# Nanobody mutations at a strand of a DUF4258 protein

A binding site built around a β-strand poses a mixed chemical problem: backbone groups need hydrogen-bond partners, while neighbouring greasy and charged side chains each need suitable company. The target here was such a site on a DUF4258 domain-containing protein from a Bacteroidota bacterium, and the binder was a 124-residue nanobody. All structures and binding effects described are computed estimates that experiments would have to confirm.

Target sequence: MDFVYSKHALIQIELRNLPVSAVEDVLRNPDRIINDVADVLVYQKVVIEAGKSYLYRVFVNASKTPGMVITAYRTSKTDKYENKI

Starting nanobody: DVQLVESGGGLVHPGGSLRLSCAASGRTSSTRFMGWFRQAPGKDREFVAAIVLKVGSTYYADSVQGRFTISRDNDKNSVYLQMNSLKPEDTAVYYCAATSSNYSSREAGDWQYWGRGTQVTVSS

Modelled complex:
Amino acid sequence: MDFVYSKHALIQIELRNLPVSAVEDVLRNPDRIINDVADVLVYQKVVIEAGKSYLYRVFVNASKTPGMVITAYRTSKTDKYENKI
Amino acid sequence: DVQLVESGGGLVHPGGSLRLSCAASGRTSSTRFMGWFRQAPGKDREFVAAIVLKVGSTYYADSVQGRFTISRDNDKNSVYLQMNSLKPEDTAVYYCAATSSNYSSREAGDWQYWGRGTQVTVSS
């Protein structure tokens, strides 16, 4: 599945210092996909970086073809978005 | 609610191929995700593949990546699992699963609807 990135998403990825390779890995190999609101999908994956767990959340507008990445972030609060590990 | 019926299982030699089908019926319009799980004797049900029905996005277990392909036919409310390069360790009962919840996961317990399963046996 191919994706395109909005200008906003590229800015947010840079501002948040997200490795592009990590964002692409989440899109290719997610742990979970959430249908958030309307046609927005959230691709999630727990990634270990420098010994610490982060949950990556990558937001995709699924009403677009190809799907458009609209923003992304990572959080160390991994249990907030998963029931059990 | 949603009824799932699998078909296409059988006996095949190693290196062979099979195509599984899952037909969904009932209240299918609210179903957001479909997927395949499998269960070998004495083991827990494990994730194989999933598809986001609206968009067609897919993801796979590592053990089947590059060999198995999940696909959909929205007109028939059906999903398929093309299984190539089959190995004896792929021997299992394969279950179709679906959910109307707002997420899918690799955990069987997060899925709402299940088929009865179809046996796949890979043997010499």

Numbering is sequential along each chain, with no antibody scheme applied. Target residues are labelled as such; all others belong to the nanobody. At the start, CDR3 paired with the backbone of target I33 and N35, CDR1 met target N35, and CDR2 reached target P30, I33, D39, L41, Y43 and A62. Each step mutated the incumbent, the best design up to that point, and was compared with it.

## Step 1: S104A

S104A in CDR3 increased predicted affinity and became the incumbent. Alanine kept the backbone hydrogen bond that serine had made with target I33. The contacts did not explain the gain, although a small side chain without a hydroxyl may be easier to bury between paired strands.

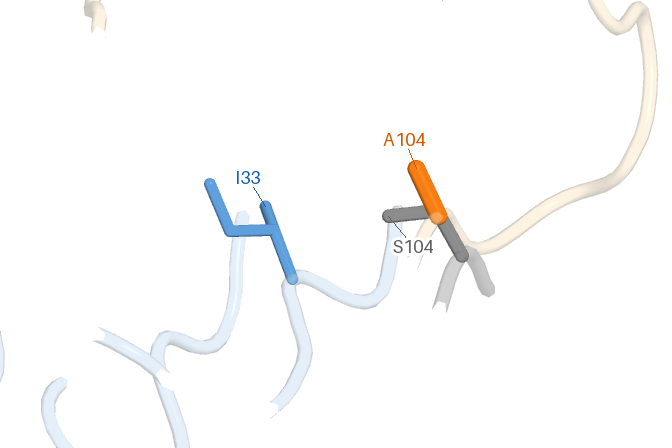
S104A beside target I33, with the old side chain gray, the new one orange and target residues blue, as in all close-ups. Here and below, any dashes link polar atoms that lie close in one sampled model; the text follows the consensus of the predictions, so the two can differ.

## Step 2: V52I + D110V

V52I + D110V scored level with the incumbent and was not kept. In CDR2, isoleucine rested against target L41 as valine had. In CDR3, D110 lost its marginal contact with target R32, while S105 gained a hydrogen bond to the backbone of target D31. The acid at 110 therefore seemed dispensable.

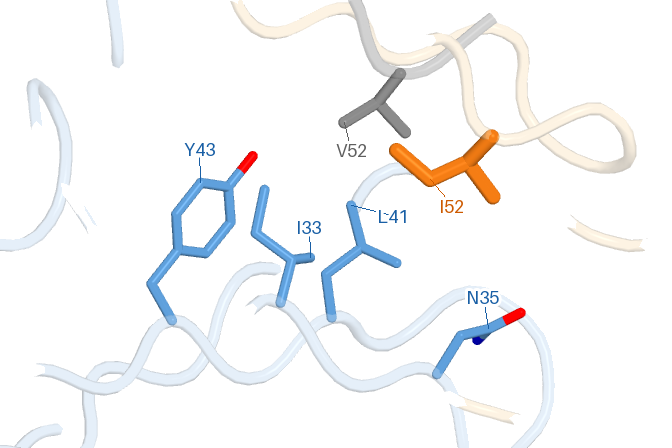
V52I with target I33, N35, L41 and Y43.

## Step 3: Y103W + A104W + A108S

With Y103W + A104W + A108S, all in CDR3, predicted affinity fell sharply, and the variant was discarded. No reliable complex was modelled. Y103 had lain against target R32 and I34, A104 had paired with target I33, and A108 had made no stable contact. Added bulk may have obstructed strand pairing, but this step could not assign the blame.

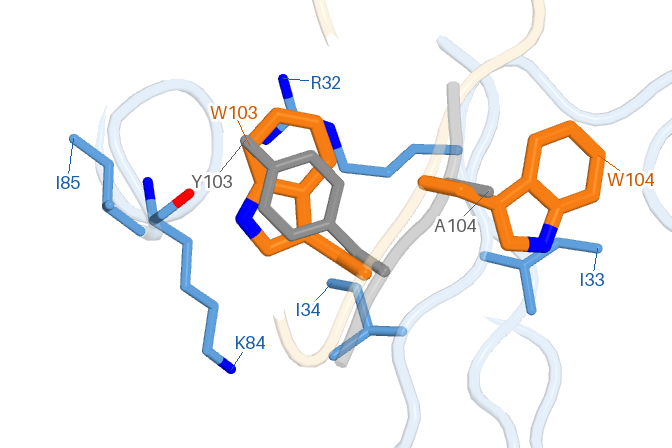
Y103W and A104W with target R32, I33, I34, K84 and I85.

## Step 4: V52T

The V52T variant was predicted to bind more weakly and was dropped. Valine had contacted target L41, whereas the threonine variant could not be placed with confidence. The two side chains are similar in shape, so the likely cost was a hydroxyl facing a nonpolar surface.

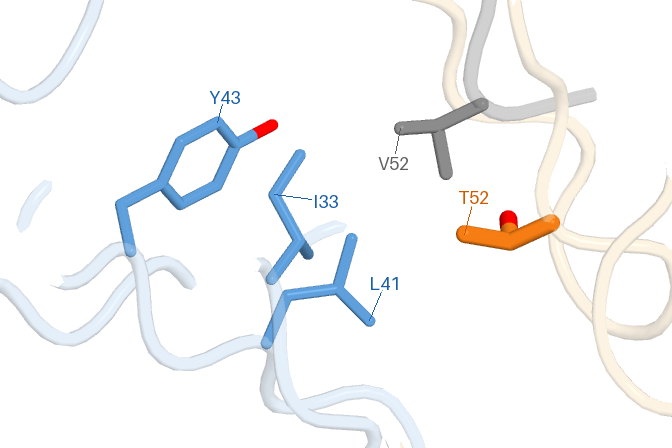
V52T with target I33, L41 and Y43.

## Step 5: F33G + Y59D + D110G

F33G + Y59D + D110G scored far below the incumbent, which stood. The binding geometry became uncertain. F33 in CDR1 and Y59 in CDR2 had both covered target I33, and Y59 also target P30, while D110 had only grazed target R32. Replacing the rings with glycine and a charge plausibly left this hydrophobic patch without a partner.

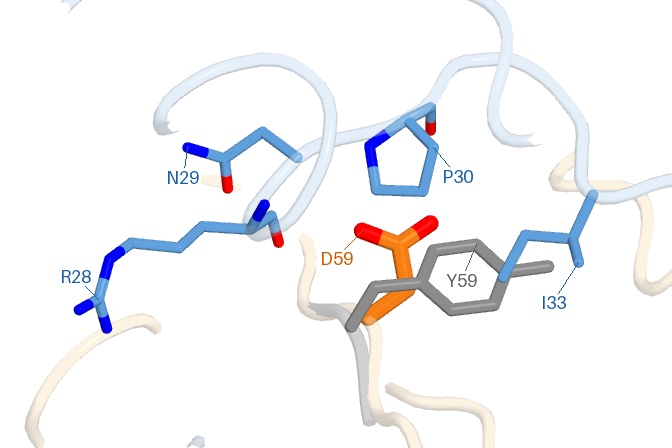
Y59D, with the variant laid onto the earlier design's pose, beside target R28, N29, P30 and I33.

## Step 6: R32Y + V52L

The modelled interface deteriorated with R32Y + V52L, and neither mutation was retained. Previously, R32 in CDR1 had brushed target N35 and V52 had leaned on target L41. No dependable arrangement emerged for the variant, leaving the cause unresolved.

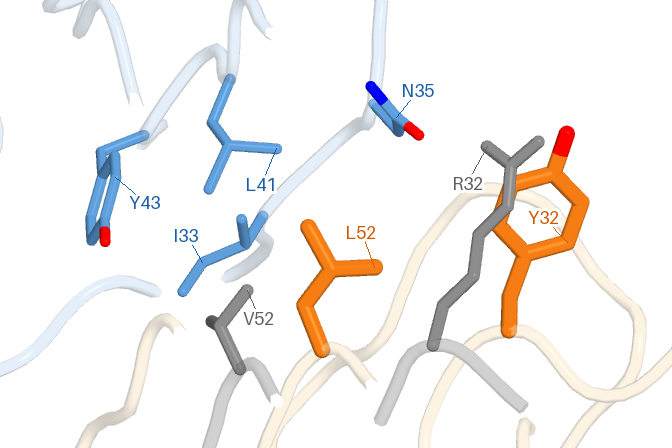
V52L and R32Y with target I33, N35, L41 and Y43.

## Step 7: V52L + Y103F

V52L + Y103F left predicted affinity essentially unchanged and was set aside. Leucine added target N35 to the contact with target L41, and phenylalanine stayed against target R32 and I34, suggesting that the tyrosine hydroxyl mattered little. R32 gained a hydrogen bond to target N35 and D110 a salt bridge to target R32, but V55 left target A62. Leucine being tolerated here pointed tentatively to R32Y as the liability in step 6.

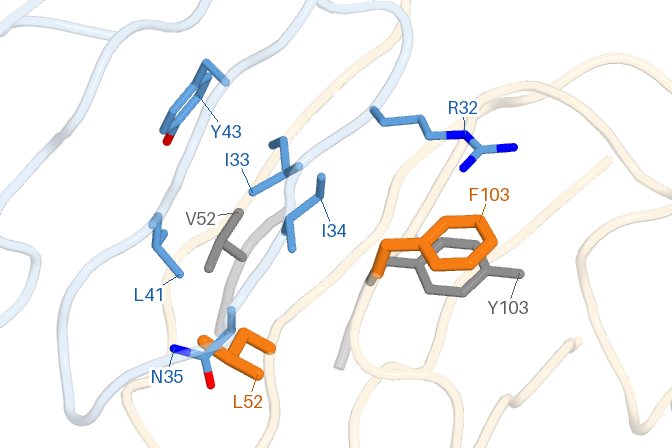
Y103F and V52L with target R32, I33, I34, N35, L41 and Y43.

## Step 8: N102E

N102E in CDR3 scored about the same as the incumbent and was not adopted. Both residues bonded to target N35 through the main chain, which probably explains the indifference to side chain. A new backbone hydrogen bond between R106 and target D31 brought no evident benefit.

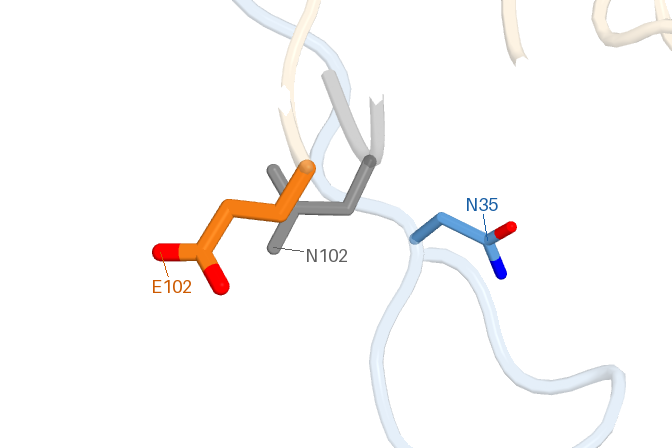
N102E beside target N35.

## Step 9: F33N + V55M + R106N

Predicted affinity decreased with F33N + V55M + R106N, so the incumbent remained. In CDR2, methionine extended valine's contact with target A62 to target D39 and L41. In CDR3, position 106 traded its hydrogen bond to the backbone of target P30 for one to that of target D31. Other contacts formed too, including a salt bridge from D62 to target R28. However, N33 only skimmed target N35 where phenylalanine had covered target I33, and V52 lost target L41. These nonpolar losses may have outweighed the additions.

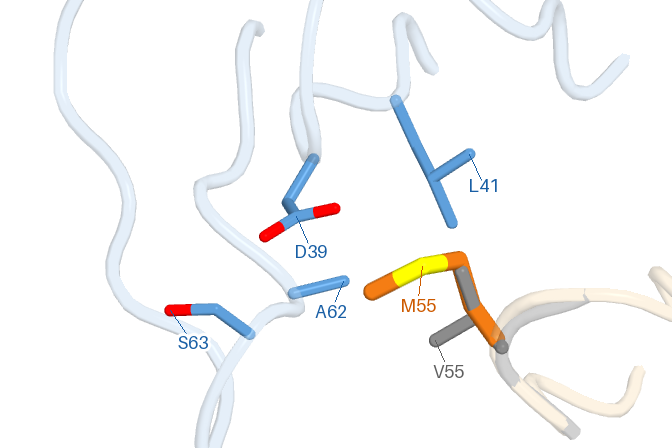
V55M, with the old binder laid onto the new pose, beside target D39, L41, A62 and S63.

## Step 10: Y103W

Y103W alone was predicted to bind more tightly and became the incumbent. Like tyrosine, tryptophan lay against target R32 and I34, and its broader ring probably covered the arginine and isoleucine better. D62 also gained a salt bridge to target R28, and R106 a hydrogen bond to target N29. In hindsight, A104W was the likeliest culprit in step 3.

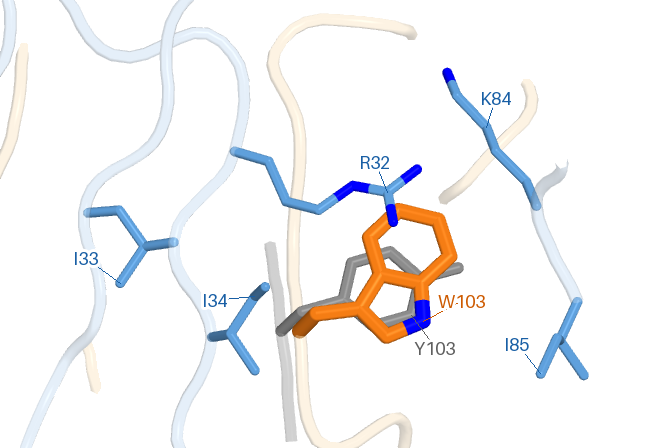
Y103W with target R32, I33, I34, K84 and I85.

## Step 11: T31I + K54R

Predicted affinity rose with T31I + K54R, and both were carried forward. Position 31 in CDR1 made no lasting target contact before or after. In CDR2, arginine preserved the lysine's salt bridge to target D39 while also resting on target A38 and hydrogen-bonding to its backbone, and V52 gained contact with target N35. The guanidinium's additional donors made K54R the more plausible contributor, although it was not tested alone.

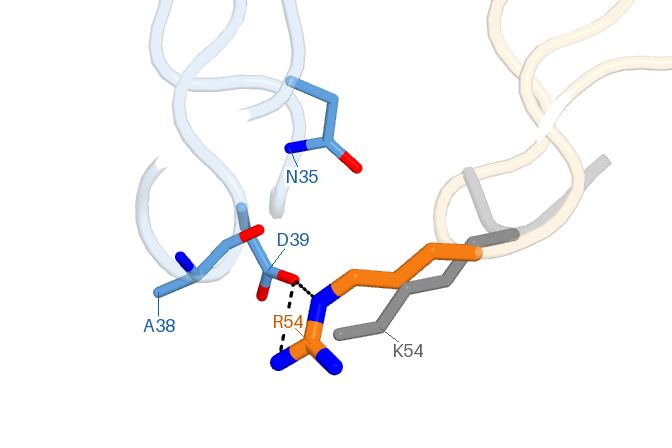
K54R with target N35, A38 and D39.

## Step 12: E107N + G109E

The pair E107N + G109E made no appreciable difference to predicted affinity and was not kept. Neither CDR3 position had engaged the target. Afterwards, N107 only grazed target K84, E109 remained free, and V52 slipped off target N35. Moving an acid along this part of the loop apparently mattered little.

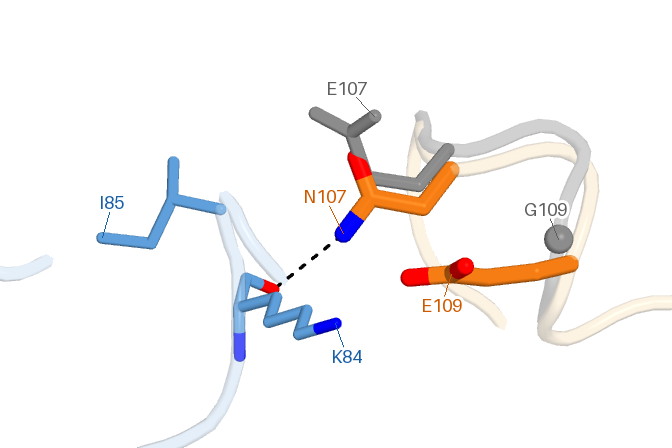
E107N and G109E with target K84 and I85.

## Step 13: F33V

F33V was predicted to bind much more weakly and was rejected. Phenylalanine had rested on target I33, but with valine no credible complex was obtained. Hydrophobicity alone thus seemed insufficient: the ring's reach or shape was probably needed, consistent with the losses that accompanied glycine and asparagine here.

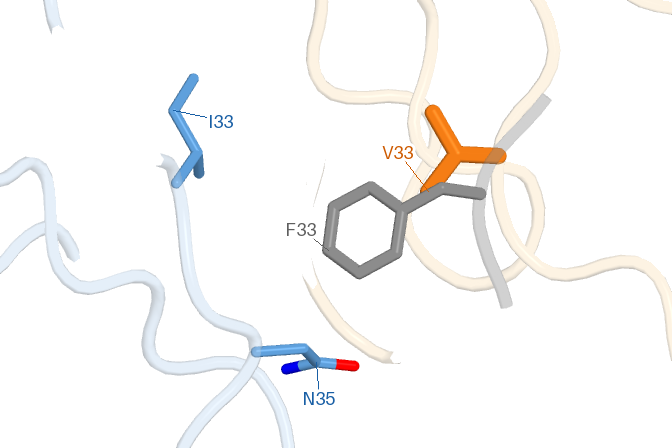
F33V with target I33 and N35.

## Step 14: A104D

A104D caused a large fall in predicted affinity, and alanine was retained. Aspartate formed a salt bridge with target R32, but the backbone hydrogen bond to target I33 disappeared. V52 shifted from target N35 to target I33, and R54 no longer rested on target A38. The charge pair seemingly could not compensate for disturbed strand pairing, which fitted the preference for alanine over serine.

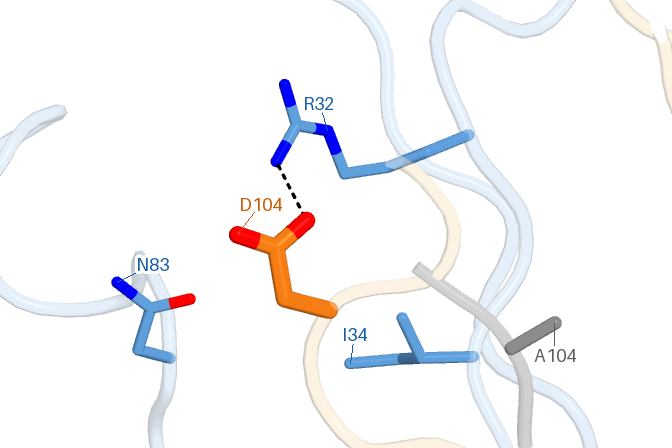
A104D, with the old binder laid onto the new pose, beside target R32, I34 and N83.

## Step 15: E107N + A108S

The modelled interface was neither better nor worse with E107N + A108S, and the incumbent stayed. Both CDR3 positions lacked persistent target contacts before and after, which may explain their tolerance. V52 lost contact with target N35, again without evident cost.

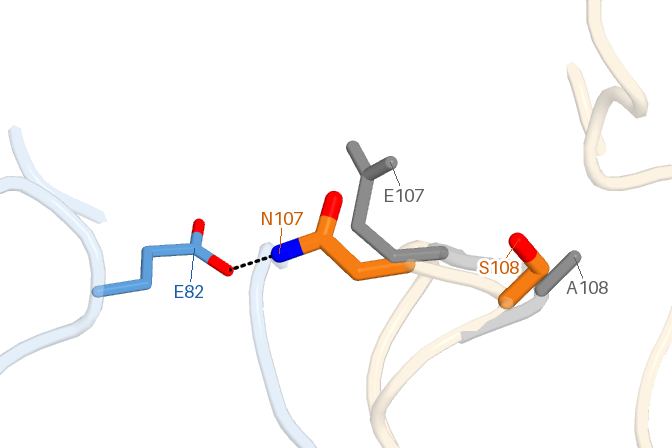
E107N and A108S with target E82.

## Step 16: R32V + F33Y + W103V

R32V + F33Y + W103V scored far below the incumbent and was abandoned. The variant had no well-defined binding mode. R32 had hydrogen-bonded to the backbone of target N35, F33 had covered target I33, and W103 had lain on target R32 and I34. Valine offers neither a side-chain donor nor a broad ring, but the individual costs, including any from F33Y, could not be separated.

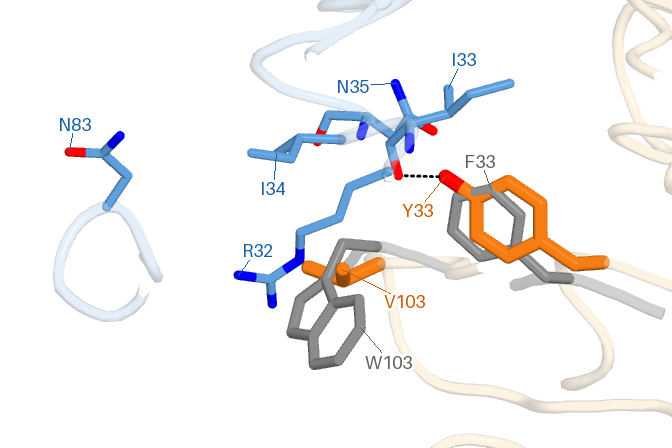
W103V and F33Y with target R32, I33, I34, N35 and N83.

## Step 17: Y59L + S101K + E107N

With Y59L + S101K + E107N the modelled interface improved, giving a new incumbent. Leucine took over the tyrosine's contacts with target P30 and I33, so this nonpolar patch did not appear to require a ring at 59. Positions 101 and 107 in CDR3 made no stable target contact before or after, although their added positive charge might suit the nearby target aspartates. The contacts did not reveal which mutation helped.

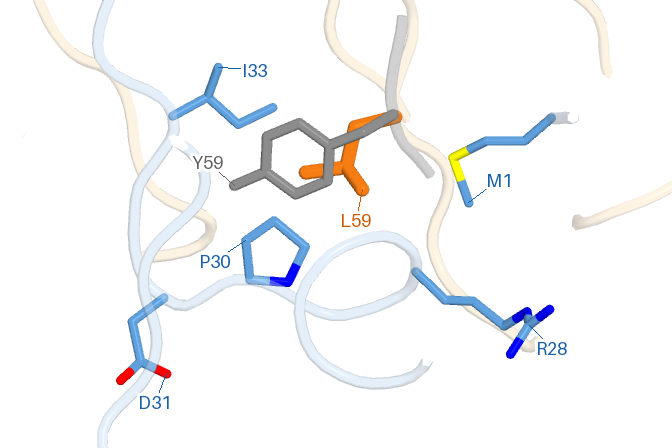
Y59L with target M1, R28, P30, D31 and I33.

## Step 18: R106K

Predicted affinity held steady with R106K, which was not adopted. Arginine had hydrogen-bonded to target N29 and to the backbone of target N29 and P30, whereas lysine only brushed target N29, P30 and D31. Those bonds may have contributed little net energy, as is common where water competes.

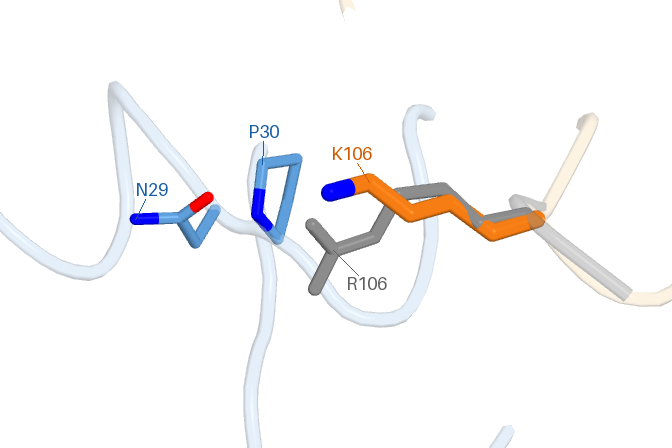
R106K with target N29 and P30.

## The resulting design

The best design came from step 17 and carried T31I + K54R + Y59L + S101K + Y103W + A104 in place of S104 + E107N. It was predicted to bind far more tightly than the starting nanobody, with a confidently modelled interface.

Final nanobody: DVQLVESGGGLVHPGGSLRLSCAASGRTSSIRFMGWFRQAPGKDREFVAAIVLRVGSTLYADSVQGRFTISRDNDKNSVYLQMNSLKPEDTAVYYCAATSKNWASRNAGDWQYWGRGTQVTVSS

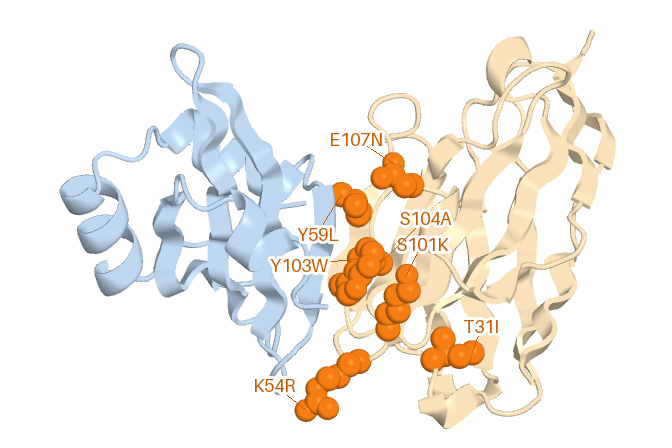
The whole final complex, with the target pale blue, the nanobody pale orange and side chains that differ from the start as orange spheres.

## What this target asks of a binder

The predictions favored a CDR3 paired through its backbone with the target strand, position 102 against target N35 and position 104 against target I33. Alanine was the best residue tried at 104, and tryptophan at 103, where it covered target R32, I34 and I85.

Beside the strand, they favored nonpolar cover: phenylalanine at 33 on target I33, an aliphatic residue at 52 on target L41, and leucine or tyrosine at 59 on target P30 and I33. At the polar margins, the best design had arginine at 54 against target A38 and D39, and arginine at 32 bonded to the backbone of target N35. Either arginine or lysine served at 106, and positions 107 to 110 appeared permissive.

The predictions argued against a smaller side chain at 33, a hydroxyl at 52, and an acid or probably bulk at 104. Additional polar contacts did not make up for lost strand pairing or nonpolar cover.